# A nanobody against a bacterial 8-oxo-dGTP diphosphatase

The nanobody covered a patch of β-sheet and adjoining loops on a bacterial 8-oxo-dGTP diphosphatase, where aromatic side chains lay among polar and charged ones. All structures and outcomes came from computational prediction, and none was confirmed by experiment.

Target sequence: MNPVKKVYAYVVRYVEGEPQILTLQPLENLSDLRVPRRILKNQEDTYSSVLQEVKDQTGIEEFEDMTFVTDDLWKSEDGNLYHRFFYRLVTADESGEVSDSDDFHMQWISREEQVPFQEGYGDYISRVF

Starting nanobody: EVQLQASGGGFVQPGGSLRLSCAASGYTRSILAMGWFRQAPGKEREFVSAIFRSGSAITYYADSVKGRFTISRDNSKNTVYLQMNSLRAEDTATYYCAPSSDPGDVSDPGLYAYWGQGTQVTVSS

Predicted complex (target, then binder):
């Protein structure tokens, strides 16, 4: 069985030279943070899929930089096996505001903030801060 | 400039086995995956299998070959292998290997910029 593909986006902005990452806090439980991510169907391209997911979740469409961070094989706590792809996307909008969605509170987190991520979302965040 | 050498093709009876090899030379540090594709006369090139370079060596297979074909690699030789068992007449094709440095959909022929010379596999009684 081919593994299921999953993409994650670390959306980064710089404020006075210091990086911040965009996080999504579920409104339903208001505790653990996510980043944009998508489970892919067969034939879907990871590069275009992660861009579409960031646009769908946040409305951000323009980036100064986009780099592939890494991939891995990962087993969720539910036992599902994923081939994960992580991307770094840099925006130029250091004063930009991202509106909340129906499901998430959107917030920019600095490196100094010690915030809890849901399982798997923070695994490579140190490579983009 | 990556150079690819596919080999190991031949004639085999139905139910037989062959092992194909794809040796890559040149500057290979940027290669993320290697794919096998095949093309029969008058048909479009179709995905067979792919293997990622990452430490887990994650593998992908077309449904038509699952359970019969096994892709593997030898990092010390920069070589990818395709073990083909239980061969059928419909497996008759020219088999191509190709590298990708794009982490996109490895089953998409458009992901691959370079195609080596193919090796012919003919399955016939």
């Amino acid at each position: 069985m081919n593994p299921v593909k999953k993409v994650y986006a670390y959306v980064v902005r710089y404020v006075e030279g210091e990086p911040q990452i965009l996080t999504l806090q579920p409104l339903e439980n208001l505790s653990d943070l996510r980043v944009p991510r998508r489970i892919l169907k067969n034939q879907e391209d990871t590069y275009s899929s992660v861009l579409q997911e960031v646009k769908d979740q946040t409305g951000i469409e323009e980036f100064e930089d986009m780099t592939f961070v890494t991939d891995d094989l990962w087993k969720s706590e539910d036992g599902n096996l994923y081939h994960r792809f992580f991307y770094r996307l840099v925006t130029a909008d250091e004063s930009g505001e991202v509106s909340d969605s129906d499901d998430f509170h959107m917030q920019w987190i600095s490196r100094e903030e010690q915030v809890p991520f849901q399982e798997g979302y923070g695994d490579y965040i140190s490579r983009v801060f | 400039e990556v150079q690819l050498q596919a080999s190991g093709g031949g004639f085999v009876q139905p139910g037989g086995s062959l092992r194909l090899s794809c040796a890559a030379s040149g500057y290979t540090r940027s290669i993320l995956a290697m794919g096998w594709f095949r093309q029969a006369p008058g048909k479009e090139r179709e995905f067979v299998s792919a293997i990622f370079r990452s430490g887990s060596a994650i593998t992908y297979y077309a449904d038509s070959v699952k359970g019969r074909f096994t892709i593997s690699r030898d990092n010390s030789k920069n070589t990818v292998y395709l073990q083909m068992n239980s061969l059928r007449a419909e497996d008759t094709a020219t088999y191509y290997c190709a590298p990708s440095s794009d982490p996109g959909d490895v089953s998409d022929p458009g992901l691959y910029a370079y195609w080596g010379q193919g090796t012919q596999v003919t399955v016939s009684s």

Residues were numbered sequentially along each chain, without an antibody numbering scheme. Initially, the binder's Leu32 in CDR1 rested on target Phe68, while CDR2 covered target Leu73, His83 and Phe85. In CDR3, Pro103 lay against the target's aromatic rings and Asp105 formed a salt bridge with target Lys5. Each design was made from, and compared with, the best one so far, called the parent.

## CDR2 and CDR3 across the sheet and its rim

The first design, with isoleucine in place of Thr59 in CDR2 and asparagine in place of Ser107 in CDR3, was predicted to bind worse. Thr59 had only grazed target Asn2 and Pro3, as Ser107 had target Gln43. No reliable pose emerged, and such light contacts did not explain the loss. The parent was retained.

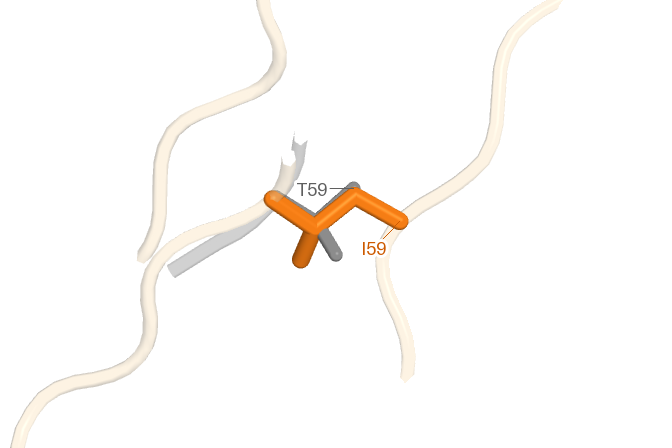
Isoleucine in place of binder Thr59, with the old side chain gray and the new one orange; target residues, blue in close-ups, are too distant to appear here. Only one of the repeated predictions is pictured each time, with dashes for its possible hydrogen bonds; the text follows the consensus of the predictions, so the two can differ.

Predicted affinity fell with tryptophan in place of Ile58 in CDR2 and proline in place of Gly104 in CDR3. Ile58 had nestled against target Pro3, Leu73 and His83, and Gly104 had skimmed target Asp45 and Thr46. The new binder could not be placed with confidence, perhaps because the indole was too large or the proline restricted the loop.

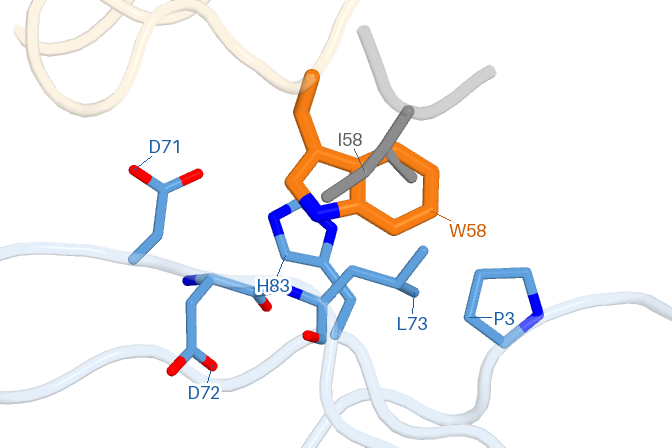
Tryptophan in place of binder Ile58, with target Pro3, Asp71, Asp72, Leu73 and His83.

Glutamate in place of Gly55 in CDR2, together with serine in place of Asp105, was predicted to strengthen binding. Where glycine had made no lasting contact, Glu55 formed a hydrogen bond to target Thr70 and a salt bridge with target Arg127. Ser105 gave up the salt bridge to target Lys5, and binder Ser56 moved from target Leu73 to Asp71. The new charge pair plausibly outweighed the lost one, although the changes were not tested separately. This design became the parent.

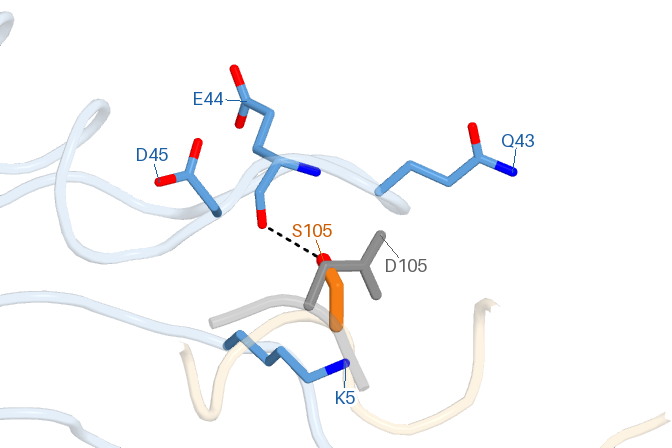
Serine in place of binder Asp105, with target Lys5, Gln43, Glu44 and Asp45.

A design with aspartate in place of Glu55 and alanine in place of Pro103 was inferior by the score. Aspartate kept the charge but lost hold of target Thr70 and Arg127, probably because it was one methylene shorter. Alanine gave up proline's contact with target Phe85, and neighbouring binder Asp102 lost contacts with target Thr46 and Tyr47. Neither change was kept.

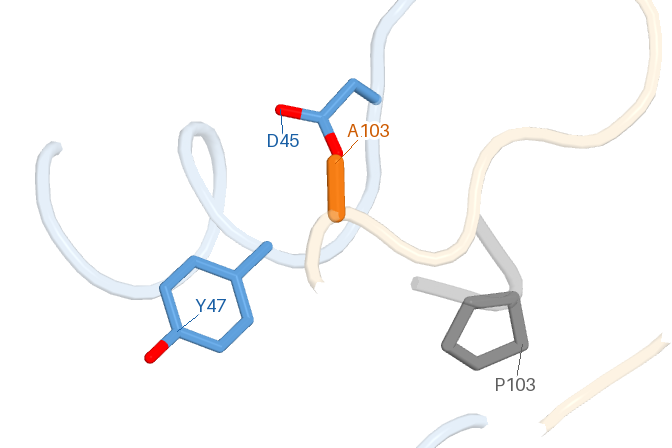
Alanine in place of binder Pro103, with target Asp45 and Tyr47 and the old binder overlaid on the new pose.

## The strands around target Asp71, His83 and Phe85

With tryptophan in place of Phe52 and tyrosine in place of Ile58, both in CDR2, predicted affinity fell sharply. In the parent, Phe52 had lain against target His83 and Phe85, and Ile58 against target Asp72, Leu73 and His83. Enlarging both side chains around the same histidine may have crowded the sheet, but there was no dependable pose to confirm this.

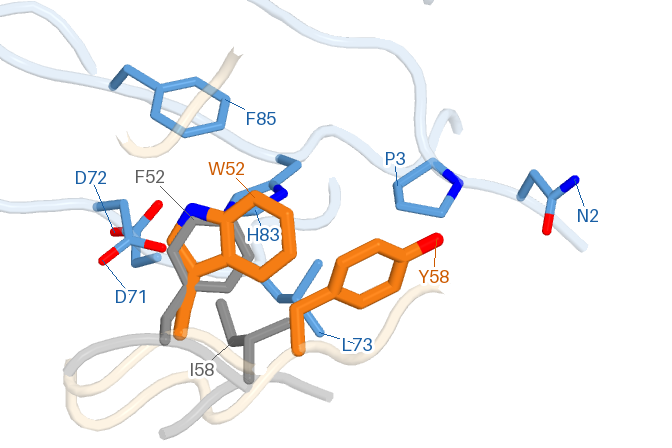
Tryptophan in place of binder Phe52 and tyrosine in place of Ile58, with target residues including Leu73, His83 and Phe85.

Tyrosine in place of Phe52 and methionine in place of Ser54, also in CDR2, were predicted to weaken binding greatly. The complex was too uncertain to interpret. Methionine had no hydroxyl to reproduce serine's hydrogen bond to target Asp71, while tyrosine added one to a ring that had been packed against the target. Either could have been costly.

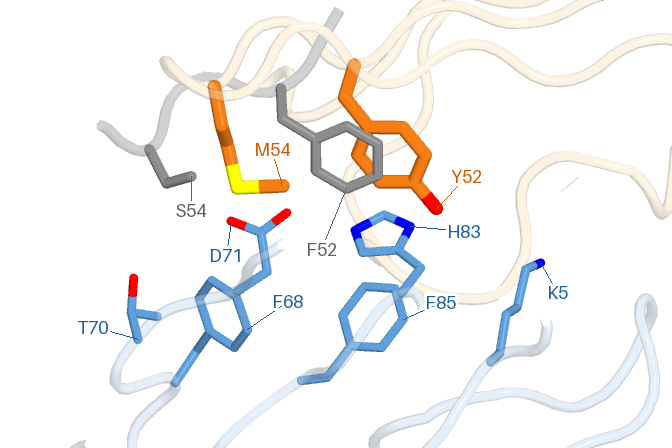
Tyrosine in place of binder Phe52 and methionine in place of Ser54, with target residues including Asp71, His83 and Phe85.

The nanobody was predicted to bind far worse with aspartate in place of Ser56 and serine in place of Pro103. Ser56 had hydrogen-bonded to target Asp71, so a carboxylate there probably met repulsion. Serine also lacked the rigid, nonpolar ring that Pro103 had set against target Phe85. With no trustworthy pose, both explanations remained inferences.

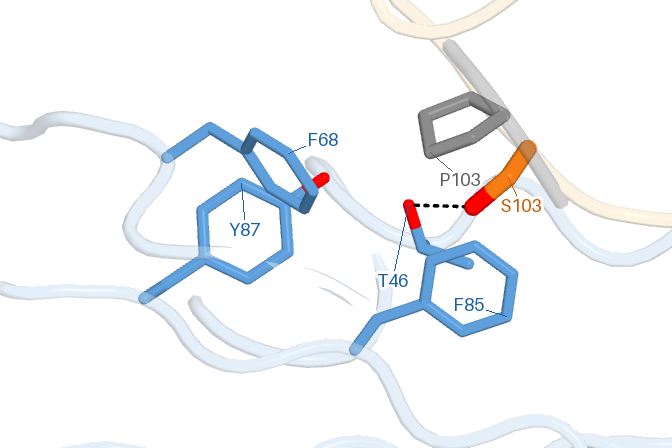
Serine in place of binder Pro103, with target Thr46, Phe68, Phe85 and Tyr87.

Leucine in place of Phe52, combined with arginine in place of Ser54, gave a design far inferior by the score. Its placement was again uncertain. As with methionine, a long side chain had replaced the small serine bonded to target Asp71, suggesting limited room there, though the leucine may also have contributed. The parent stayed unchanged.

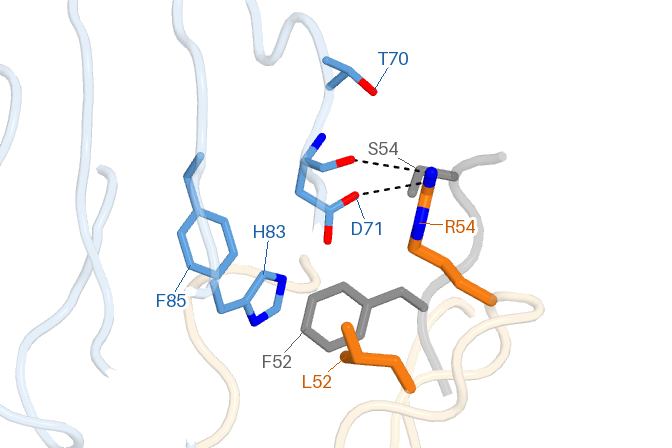
Leucine in place of binder Phe52 and arginine in place of Ser54, with target Thr70, Asp71, His83 and Phe85.

## The target loop from Gln43 to Asp45

Aspartate in place of Glu55 and arginine in place of Ser105 lowered predicted affinity. Arg105 stretched along target Gln43, Glu44 and Asp45 and hydrogen-bonded to the backbone of Gln43, a seemingly reasonable match for an acidic loop. Asp55, however, again failed to engage target Thr70 and Arg127. The added loop contacts apparently did not compensate, and the design was dropped.

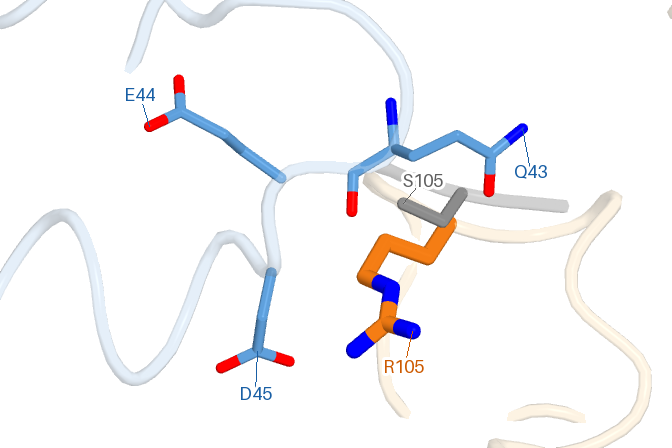
Arginine in place of binder Ser105, with target Gln43, Glu44 and Asp45.

With proline in place of Leu32 and threonine in place of Ser105, predicted affinity rose. Proline rested on target Phe68, as leucine had. Threonine pressed against target Gln43 and Asp45, whereas serine had only brushed Gln43, so its extra methyl group may have improved the fit. Elsewhere, binder Phe52 gained contact with target Asp71, and Glu55 lost its hydrogen bond to target Thr70. Both changes were carried forward.

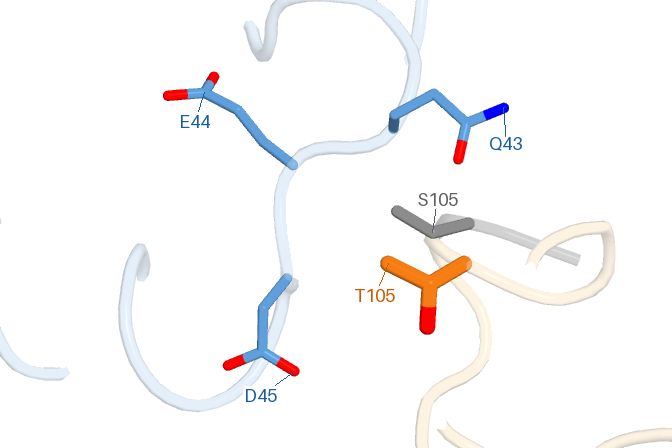
Threonine in place of binder Ser105, with target Gln43, Glu44 and Asp45.

## The aromatic patch at target Phe68, His83 and Phe85

Methionine in place of Phe52 and aspartate in place of Thr105 left predicted affinity about the same. Methionine kept contact with target Asp71 and His83 but not Phe85. Asp105 lost threonine's packing and only grazed target Lys5, without restoring the original salt bridge. Binder Glu55 regained its bond to target Thr70, possibly offsetting these losses. The parent was kept.

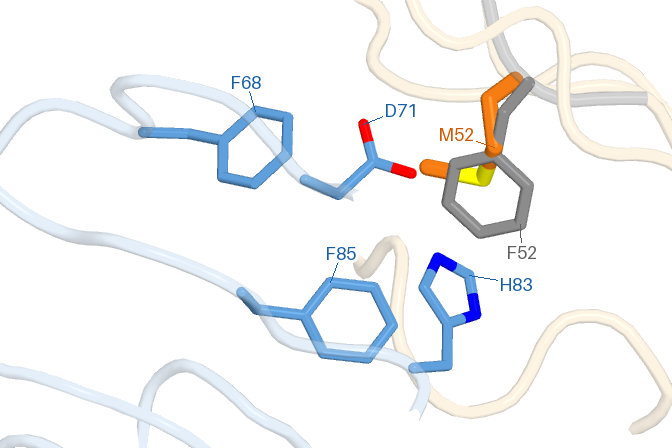
Methionine in place of binder Phe52, with target Phe68, Asp71, His83 and Phe85.

Pairing methionine in place of Phe52 with valine in place of Arg53 was predicted to weaken binding. Here the methionine made only glancing contact with target Phe68 and Asp71. Binder Ile58 also lost its packing against target Asp72, as did the binder's framework Tyr60 against target His83. Neither residue at CDR2 position 53 engaged the target steadily, so any effect of valine was probably indirect, perhaps through loop shape.

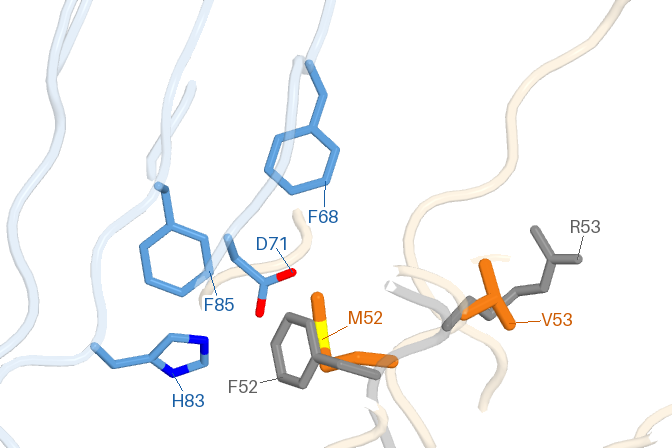
Methionine in place of binder Phe52 and valine in place of Arg53, with target Phe68, Asp71, His83 and Phe85.

The design with leucine in place of Pro32 and methionine in place of Phe52 was superior by the score and became the parent. The restored leucine lay on target Phe68, and methionine packed only against target His83. Binder Glu55 recovered its bond to target Thr70, and Tyr60 gained contact with target Pro3. Methionine had now accompanied level, worse and better predictions, so its value seemed to depend on the surrounding residues.

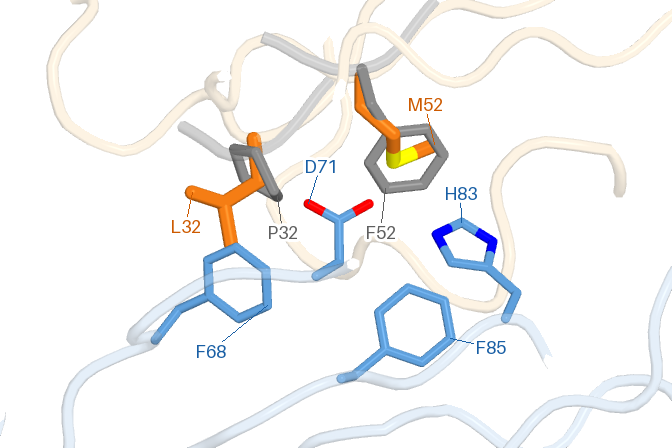
Leucine in place of binder Pro32 and methionine in place of Phe52, with target Phe68, Asp71, His83 and Phe85.

## Polar contacts and neighbouring packing in CDR2 and CDR3

Predicted affinity fell steeply with lysine in place of Glu55 and glutamate in place of Asp108 in CDR3. Lysine lost the links to target Thr70 and Arg127, and the arginine would be expected to repel it. Glu108 gained packing and a hydrogen bond at target Gln43, which left the charge reversal as the likelier cause.

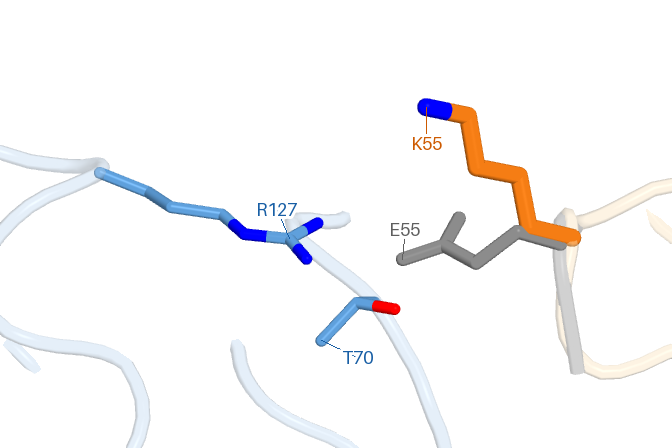
Lysine in place of binder Glu55, with target Thr70 and Arg127.

A design carrying threonine in place of Ser54 and glycine in place of Thr105 was predicted to bind worse. Thr54 preserved the hydrogen bond to target Asp71 and added packing there and on target Phe68. Glycine lost the contact with target Asp45 and may have loosened CDR3, although a cost from the branched side chain at position 54 could not be excluded.

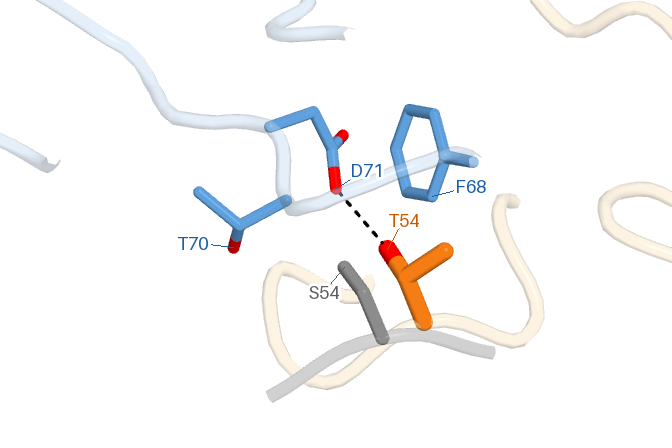
Threonine in place of binder Ser54, with target Phe68, Thr70 and Asp71.

Arginine in place of both Ser56 and Asp102 was predicted to weaken binding severely. Ser56 had bonded to target Asp71. Asp102, despite the like charge of nearby target Asp45, had hydrogen-bonded to the side chain of target Thr46 and the backbone of Thr46 and Tyr47. These residues began a helix, where exposed amide groups generally suit a carboxylate. No credible pose resulted, suggesting that short, well-placed side chains mattered more than opposing the target's charge.

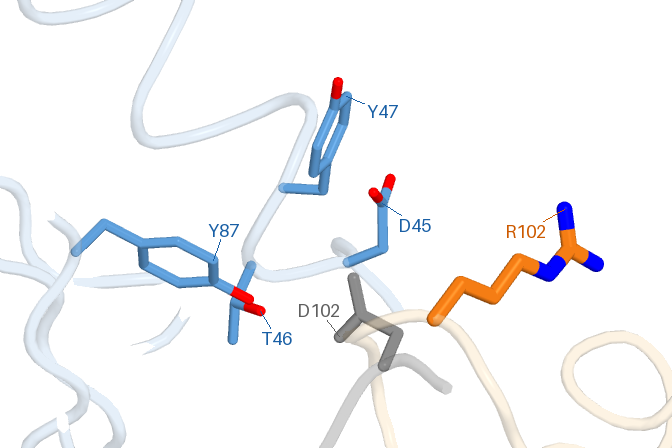
Arginine in place of binder Asp102, overlaid on the parent's pose, with target Asp45, Thr46, Tyr47 and Tyr87.

Alanine in place of Ile58 and asparagine in place of Asp108 made the design far inferior by the score. Alanine still met target Leu73 and His83 but no longer Asp72, and binder Glu55 lost its grip on target Thr70 and Arg127. Position 108 remained in marginal contact with target Gln43, so the likelier explanation was that isoleucine's bulk had helped to position CDR2.

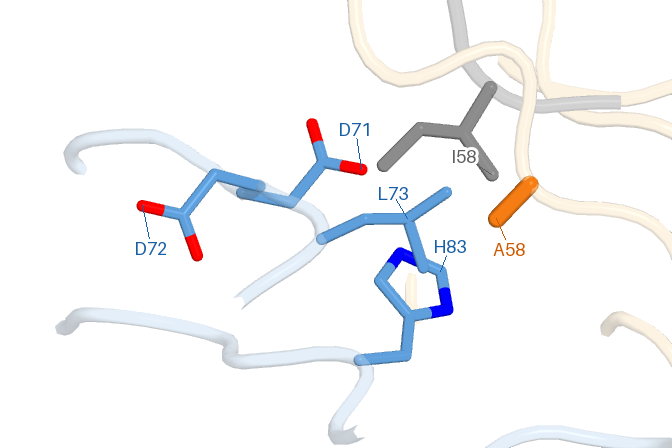
Alanine in place of binder Ile58, with target Asp71, Asp72, Leu73 and His83.

With alanine in place of Pro103 and glutamine in place of Gly104, predicted binding was essentially unchanged. The pose shifted, and alanine lost proline's contacts with target Phe68 and Phe85. Where glycine's backbone had bonded to target Lys5, glutamine lay against that lysine and bonded to the backbone of target Pro3. CDR1 may have compensated, as binder Arg29 and Ser30 reached target Tyr47 and Leu32 reached target Phe85. Neither change was adopted.

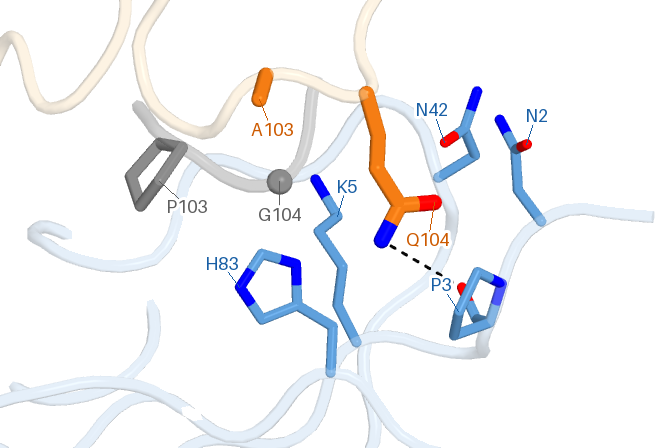
Alanine in place of binder Pro103 and glutamine in place of Gly104, with target residues including Pro3, Lys5 and His83 and the old binder overlaid on the new pose.

## The whole interface

The best design carried methionine in place of Phe52, glutamate in place of Gly55 and threonine in place of Asp105. It was predicted to bind far better than the starting nanobody, and its interface was modelled with confidence.

Final sequence: EVQLQASGGGFVQPGGSLRLSCAASGYTRSILAMGWFRQAPGKEREFVSAIMRSESAITYYADSVKGRFTISRDNSKNTVYLQMNSLRAEDTATYYCAPSSDPGTVSDPGLYAYWGQGTQVTVSS

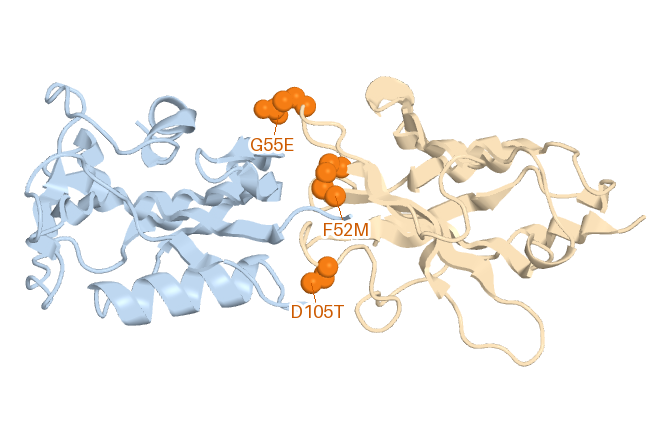
The final complex, with the target pale blue, the binder pale orange and the side chains that differ from the start as orange spheres.

The predictions favored a binder whose CDR2 matched the polar groups on the target's sheet, though paired changes left each preference an inference. Binder position 55 suited glutamate, with the charge and reach for target Thr70 and Arg127. Small hydroxyl side chains at 54 and 56 suited target Asp71. Medium-sized hydrophobic residues supplied the packing, with Leu32 on target Phe68, methionine or phenylalanine at 52 on target His83, and Ile58 on target Leu73 and His83, supported by framework Tyr60.

In CDR3, the predictions favored Asp102 at the start of the target helix and threonine at 105 beside target Asp45. Binder Pro103 and Gly104 fitted the target's aromatic patch and Lys5, although alanine and glutamine did about as well in a shifted pose. The predictions disfavored designs with a shorter or positive side chain at binder position 55, long ones at 54, charged ones at 56, arginine at 102, tyrosine or tryptophan at 52 or 58, or alanine at 58.